# Editing a nanobody against a bacterial OsmC family protein

Target, an OsmC family protein: MKVNIKWMGKMLFKSEGDRNRYTLMDTVQEVGGQDSSLTPKEMILSGLGGCTGMDTISILKKMKNIPEKFEIEVKAETEEEFPKEFKSFKIIYKFWGKDLDKKKVEKAVNLSQDKYCGVSETLKKGAELNYEIIINDE

Starting nanobody, numbered sequentially along its chain: QVQLVESGGGLVQAEGSLRLSCLVSGDDFSKHRYGWYRQAPGKQREFVARINKIDYTRYADSVRGRFTISKDNSKKTLYLQMGSLQPEDTAVYYCRLSSYNDYWGQGTQVTVSS

A model of the two together, with the target as the first chain:
């Protein structure tokens, strides 16, 4: 796999993948950015949440236990001293659905984290990685 | 419930050496990030060294080349080997477990006389 990262001026960067797909990265105004897109560190959080989210929804489809709504919050802490690398990640999985089987939801998330999510496996070598599951039954 | 207990501090002559230890209770010792910090009287706590899960290390500029952080997973112990000590290294030294919520020991005093 490959992406090309192109400087677009100021602190704006364009990440281009194959098949005419791209995203933008920027930073906050205090360090010369325009605050026009996610920061590089936020893109790492997005990649983590997206990877495990895709695993989880794929597994739940196979279990015939699809939620009505599914959201993931990813939080991270960094060291204060340069290079300010990530020291921890916390993934909060949020599921909504009238007839959700809680055990199937938990199994799907655990399978993503224990077996399928390569992004989680890579990141947790350098930092703590924890997660929790919230199931709303309204 | 994680507890960290530092030991090995004391009085030492300039150019001397000390090894600090930090015994960590609780599960998953090998899965955590650890560090050493120090605080001299009237100063803010400052970074000294850190080590991650796969033994990658970082040092403050003031101690690079003189101090070595290490760990022994079987003994659940973090170490700081301090060499070429100077009076400016006098401080209370704290070990830290770095996670979502940091955990700190109570500290051990290191005093370097001229």
């Amino acid at each position: 796999m490959k992406v090309n990262i192109k400087w677009m001026g100021k602190m704006l960067f364009k990440s281009e993948g194959d098949r005419n797909r791209y995203t933008l990265m920027d930073t906050v105004q205090e360090v010369g950015g325009q605050d026009s897109s996610l920061t590089p560190k936020e893109m790492i959080l997005s990649g983590l949440g997206g990877c495990t989210g895709m695993d989880t929804i794929s597994i739940l489809k196979k279990m015939k236990n699809i939620p009505e709504k599914f959201e993931i919050e990813v939080k991270a802490e960094t060291e204060e001293e340069f290079p300010k690398e990530f020291k921890s990640f916390k993934i909060i999985y949020k599921f909504w659905g009238k007839d959700l089987d809680k055990k199937k939801v938990e199994k799907a998330v655990n399978l993503s984290q224990d077996k399928y999510c390569g992004v989680s496996e890579t990141l947790k070598k350098g930092a703590e990685l924890n997660y929790e599951i919230i199931i709303n039954d309204e | 419930q994680v507890q960290l207990v530092e030991s090995g501090g004391g009085l030492v002559q300039a150019e001397g050496s000390l090894r600090l230890s930090c015994l960590v209770s609780g599960d998953d010792f090998s899965k955590h990030r650890y560090g050493w910090y120090r605080q001299a009287p009237g100063k803010q706590r400052e970074f000294v060294a850190r080590i991650n899960k796969i033994d990658y290390t970082r040092y403050a500029d003031s101690v690079r080349g003189r101090f070595t952080i290490s760990k022994d997973n079987s003994k659940k112990t973090l170490y700081l080997q301090m060499g070429s000590l100077q009076p400016e290294d006098t401080a209370v030294y704290y070990c830290r477990l770095s996670s979502y919520n940091d955990y700190w020991g109570q500290g051990t005093q290191v005093t370097v006389s001229s």

All structures and binding outcomes here are computed predictions rather than measurements.

## Tryptophan in place of Ile54

In the starting design, the first incumbent, Ile54 of CDR2 rests against target Lys125. The tryptophan variant probably binds far less strongly. It has no reliable bound model, and the indole may be too bulky for the site.

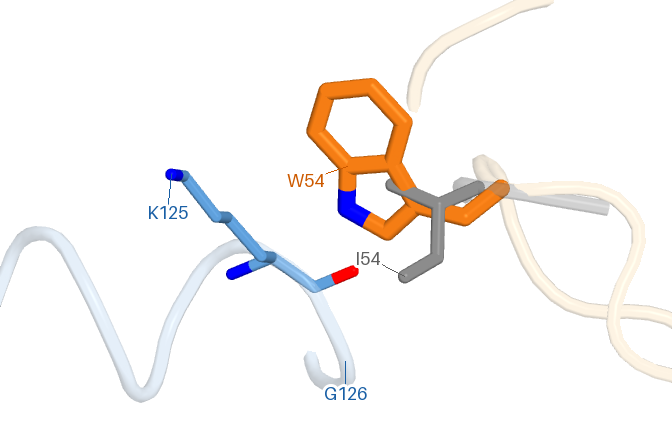
Tryptophan (orange) in place of Ile54 (gray), with target Lys125 and Gly126 (blue). Throughout, dashed lines are the polar contacts of just the one model drawn; the text goes by what most predictions agree on, which may be fewer bonds.

## Lysine in place of Arg50

Arg50 of CDR2 lies against target Glu79 and forms salt bridges with Glu81 and Glu85. Of the incumbent and the lysine variant, neither is predicted to bind better. Lysine keeps both bridges, which suggests that its charge suffices, but the edit is not carried forward.

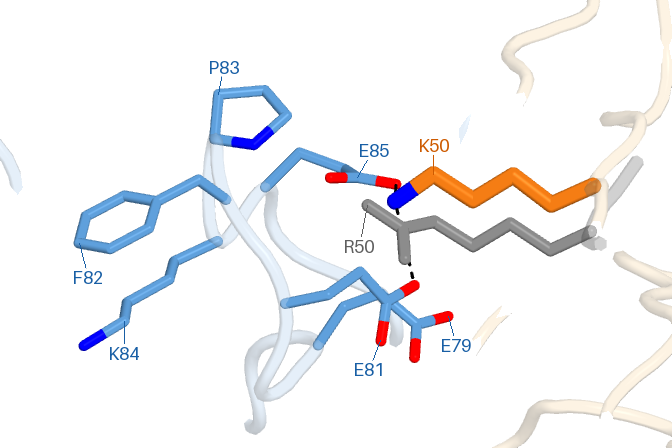
Lysine in place of Arg50, with target Glu79, Glu81 and Glu85.

## Tyrosine in place of Ile54

This edit puts a phenol where the binder's isoleucine meets target Lys125. It is expected to weaken binding greatly. No dependable complex emerges, and a flat ring may fit poorly where a branched aliphatic chain sat.

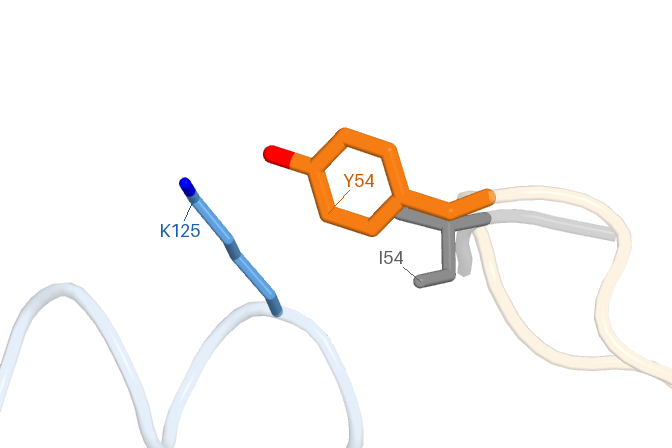
Tyrosine in place of Ile54, with target Lys125.

## Tyrosine, isoleucine and glycine in place of Ile54, Thr57 and Asn101

Binder Ile54 touches target Lys125, while Thr57 of CDR2 and Asn101 of CDR3 have no consistent partner. Checked in silico, the variant looks like a major downgrade. Its placement is uncertain, and the tyrosine, damaging by itself, could account for the loss.

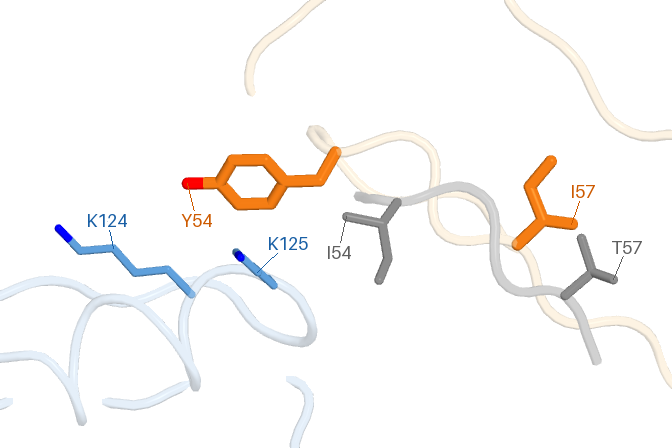
Tyrosine and isoleucine in place of Ile54 and Thr57, with target Lys124 and Lys125.

## Alanine, aspartate and arginine in place of Ile54, Ser98 and Tyr100

Binder Ile54 meets target Lys125; in CDR3, Ser98 hydrogen-bonds to target Glu79 and Tyr100 grazes target Lys75, Glu77 and Ser88. The edits leave the binder's modelled hold much looser. Without a settled pose the cause is unclear, though aspartate could repel the glutamate and arginine the nearby lysine.

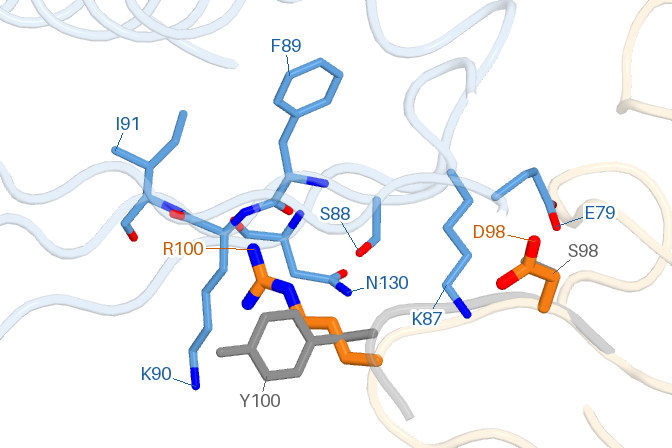
Arginine and aspartate in place of Tyr100 and Ser98, overlaid on the incumbent's pose, with target Glu79, Lys87 and Lys90.

## Asparagine in place of Arg50

A short, neutral amide replaces the binder arginine that bridges to target Glu81 and Glu85. With this edit in the sequence, predicted affinity is lower. The variant cannot be placed reliably, perhaps for want of the charge that lysine preserved.

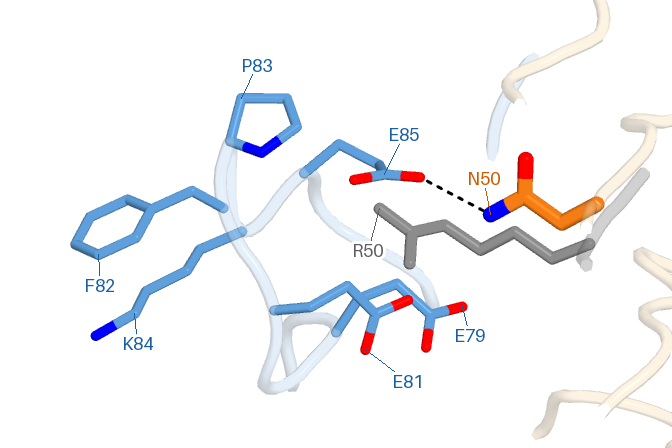
Asparagine in place of Arg50, with target Glu79, Glu81 and Glu85.

## Arginine in place of Asp102

Asp102 of CDR3 forms a salt bridge with target Lys87. The arginine variant probably binds much less strongly. Its geometry is unresolved, but reversing the charge likely turns attraction into repulsion.

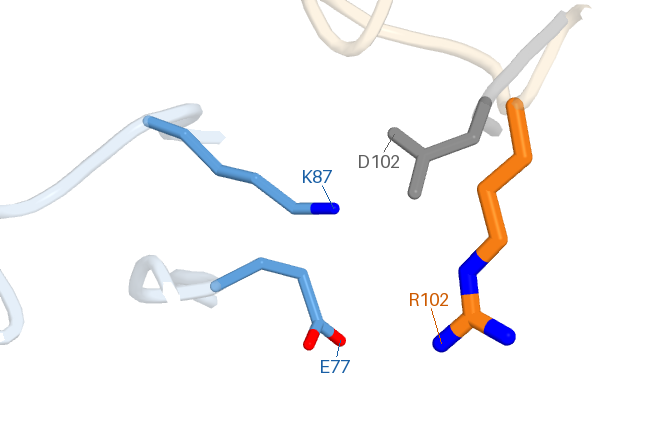
Arginine in place of Asp102, overlaid on the incumbent's pose, with target Glu77 and Lys87.

## Phenylalanines in place of His32 and Arg33, tyrosine in place of Ser98

In CDR1, His32 brushes target Glu128, while Arg33 bridges to target Glu79 and Glu85, lies against Lys87 and hydrogen-bonds to the Gly126 backbone. Binder Ser98 also bonds to Glu79. Of the two designs, the incumbent is by far the better predicted binder. The variant finds no convincing pose; losing the arginine's network is a plausible cause, though the edits cannot be separated.

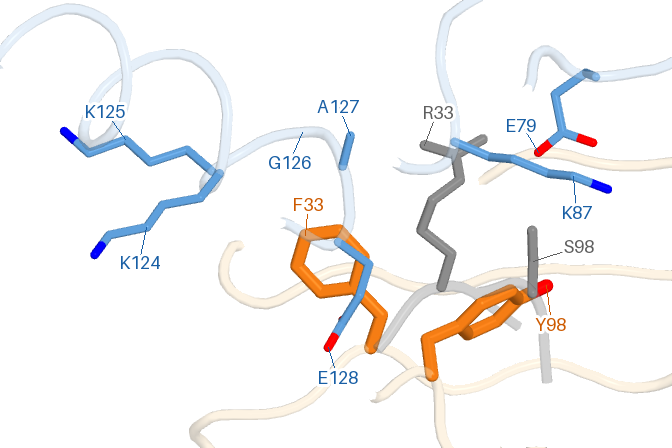
Phenylalanine and tyrosine in place of Arg33 and Ser98, with target Glu79, Lys87 and Gly126.

## Asparagine, glutamine and tryptophan in place of Arg50, Lys53 and Tyr100

Binder Arg50 pairs with target Glu81 and Glu85, Lys53 of CDR2 leans on target Lys125, and binder Tyr100 skims target Lys75, Glu77 and Ser88. Together the edits are expected to improve binding, and the variant becomes the incumbent.

Asn50 hydrogen-bonds to target Glu85, which gains a salt bridge from binder Arg58. Gln53 lies along target Lys125, Gly126 and Ala127, bonding to the Ala127 backbone. Trp100 covers target Lys75, Ala76, Glu77 and Lys90 and makes a backbone hydrogen bond with Glu128. Since asparagine alone is unfavorable, the gain plausibly involves the glutamine's bond, the indole's broad surface, or both.

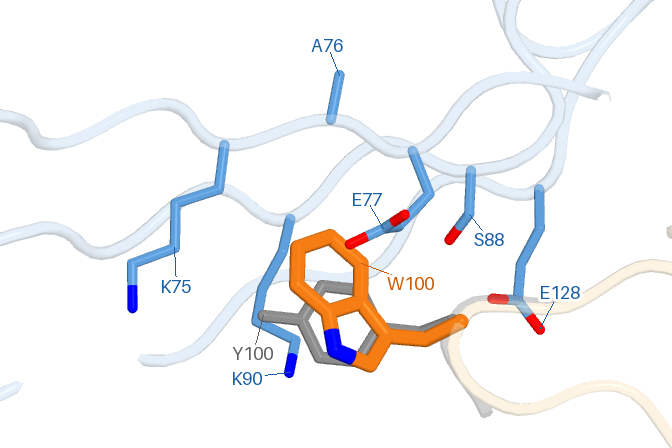
Tryptophan in place of Tyr100, with target Lys75, Ala76, Glu77 and Lys90.

## Tyrosine in place of His32

In the new incumbent, His32 touches and hydrogen-bonds to target Glu128. In silico, tyrosine looks like an upgrade, and it is carried forward. The ring keeps the packing without the bond, while binder Lys31 gains a hydrogen bond to target Asn130 and binder Arg33 leaves target Ala127. A subtle resettling of CDR1 may explain the benefit.

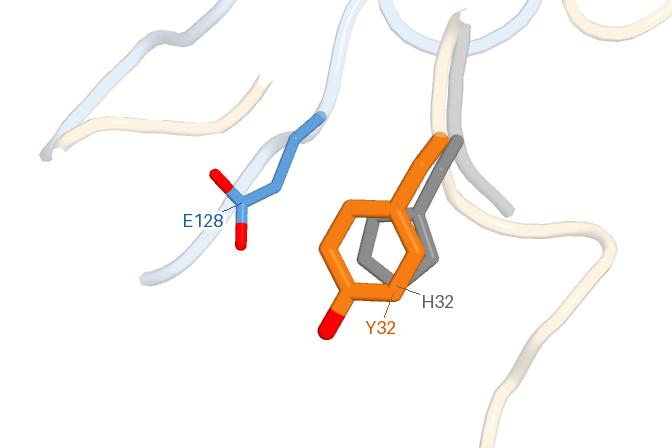
Tyrosine in place of His32, with target Glu128.

## Lysine in place of Gln53

Binder Gln53 follows target Lys125 through Ala127 and bonds to the Ala127 backbone. Restoring lysine leaves the computed hold far looser. Lysine touches target Lys124 and Lys125, bonding to the Lys124 backbone instead, and binder Lys31 loses target Asn130. A cation probably suits this lysine-rich spot less well than an amide.

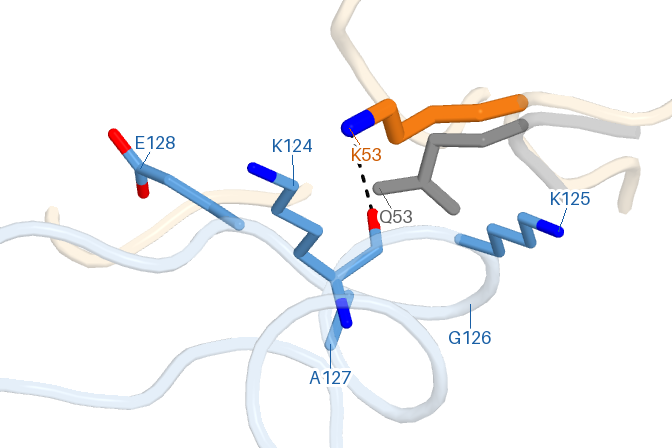
Lysine in place of Gln53, with target Lys124 through Glu128.

## Serine in place of Gln53

This edit shortens the binder side chain that reaches target Ala127. With serine present, predicted affinity is much lower. Serine bonds to the backbone of target Lys125, but the packing disappears, as does the link from binder Lys31 to target Asn130. Neutral polarity apparently needs sufficient reach.

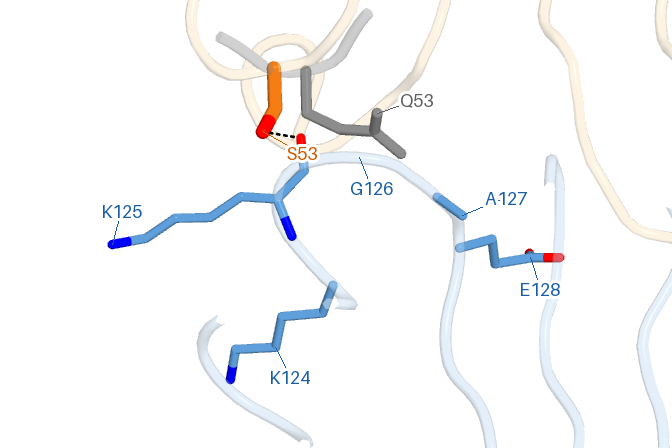
Serine in place of Gln53, with target Lys124 through Glu128.

## Histidine in place of Arg33

Binder Arg33 ties together target Glu79, Glu85, Lys87 and Gly126. The histidine variant probably binds far less strongly. No trustworthy pose results, and a short, mostly neutral imidazole seems unable to bridge both glutamates.

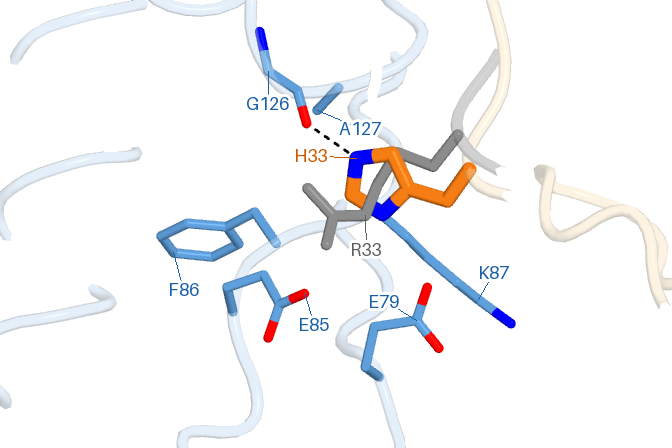
Histidine in place of Arg33, with target Glu79, Glu85, Lys87 and Gly126.

## Glycine in place of Arg96

Arg96 of CDR3 pairs with target Glu79, close to the like charge of target Lys87. Between incumbent and variant, prediction strongly favors the incumbent. The variant's position is indeterminate; glycine removes the charge and may also slacken the loop.

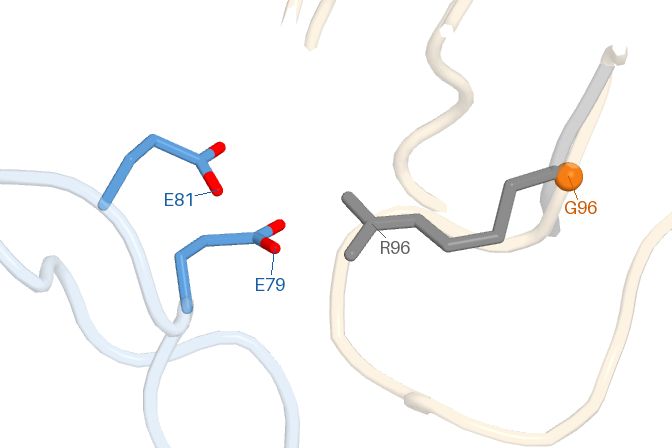
Glycine in place of Arg96, overlaid on the incumbent's pose, with target Glu79 and Glu81.

## Tyrosine in place of Gln53

An aromatic ring replaces the binder amide bonded to target Ala127. The edit is expected to weaken binding sharply. No clear complex forms in the model, possibly because the rigid ring cannot follow the target backbone as glutamine does.

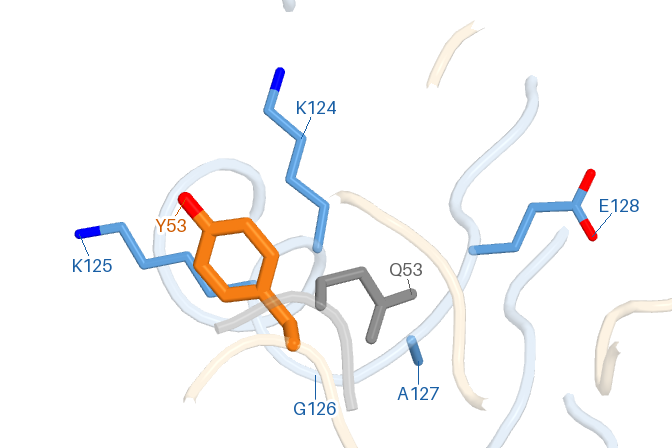
Tyrosine in place of Gln53, with target Lys124 through Glu128.

## Serine in place of Asp102

Binder Asp102 supplies the countercharge to target Lys87. By computation, the serine variant looks like a downgrade. A hydrogen bond replaces the salt bridge, probably recovering only part of the attraction.

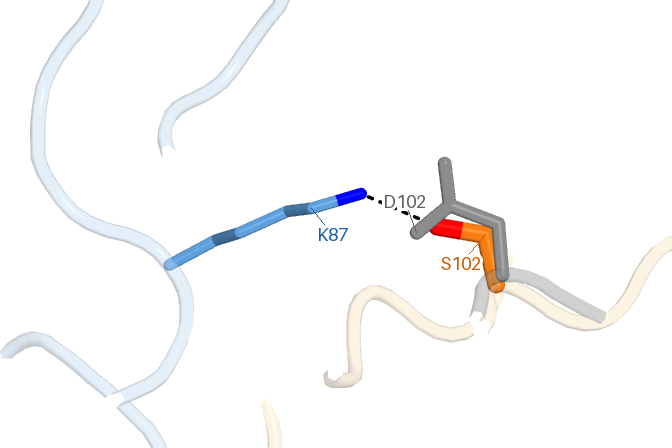
Serine in place of Asp102, with target Lys87.

## Lysine in place of Arg96

Binder Arg96 bridges to target Glu79 while sitting near target Lys87. Lysine leaves the modelled hold tighter, and this variant becomes the incumbent. Both the bridge and the nearby like charge persist, so local contacts do not explain the gain. Elsewhere, binder Arg33 trades packing against target Lys87 and Gly126 for a bond to the Phe86 backbone, and binder Trp100 adds contact with target Ser88.

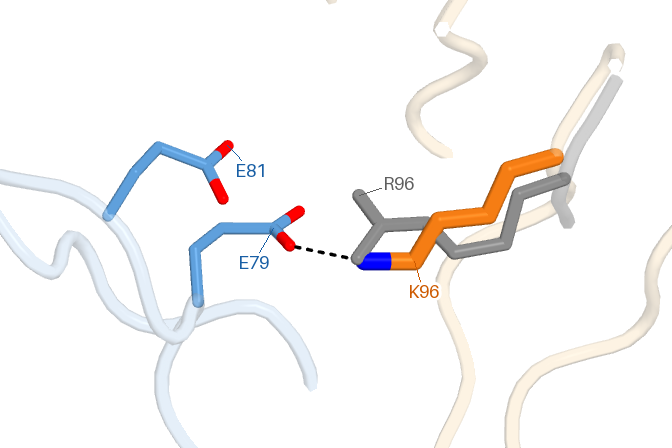
Lysine in place of Arg96, with target Glu79 and Glu81.

## Glutamine in place of Trp100

Binder Trp100 spreads over target Lys75, Ala76, Glu77, Ser88 and Lys90. With glutamine there, expected affinity is lower. The backbone bond with target Glu128 survives, but the packing vanishes and binder Arg33 reverts to its previous contacts. The indole's breadth is probably what this surface rewards.

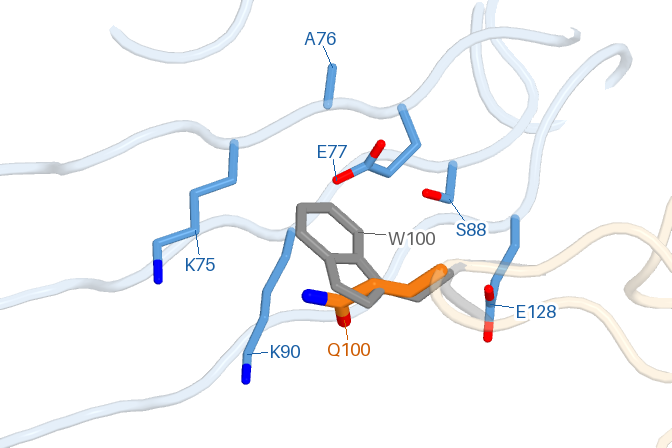
Glutamine in place of Trp100, with target Lys75, Glu77, Ser88, Lys90 and Glu128.

## What the predictions favor

The best design carries Tyr32, Asn50, Gln53, Lys96 and Trp100, and is predicted to bind far better than the starting nanobody.

Final sequence: QVQLVESGGGLVQAEGSLRLSCLVSGDDFSKYRYGWYRQAPGKQREFVANINQIDYTRYADSVRGRFTISKDNSKKTLYLQMGSLQPEDTAVYYCKLSSWNDYWGQGTQVTVSS

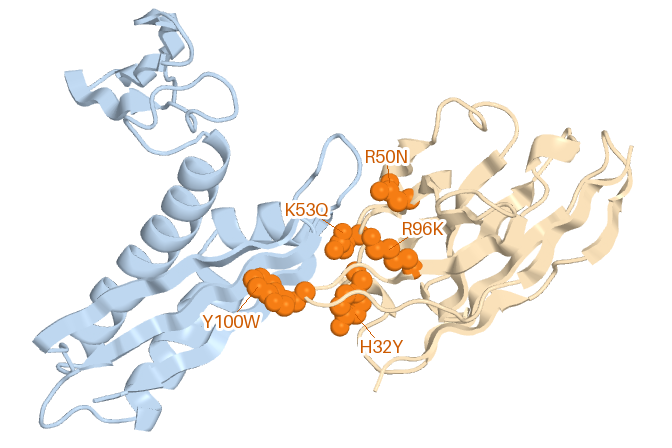
The final complex, with the target pale blue, the binder pale orange and the edited side chains as orange spheres.

The predictions favor matched charges: arginine at binder position 33 for target Glu79 and Glu85, lysine at 96 for Glu79, and aspartate at 102 for Lys87. Binder Tyr37, Phe47 and Arg58 surround target Glu81, and binder Ser98 bonds to target Glu79. Binder position 50 accepts either arginine or lysine in the starting design, whereas asparagine succeeds only alongside other edits.

Around these charges, the favored binder offers glutamine at 53 to the target's Ala127 backbone, tryptophan at 100 to the strands bearing Lys75 and Lys90, tyrosine at 32 to Glu128, and isoleucine at 54 to Lys125. The predictions disfavor large aromatics at binder position 54; lysine, serine or tyrosine at 53; glutamine at 100; and loss of the matching charge at 33, 96 or 102.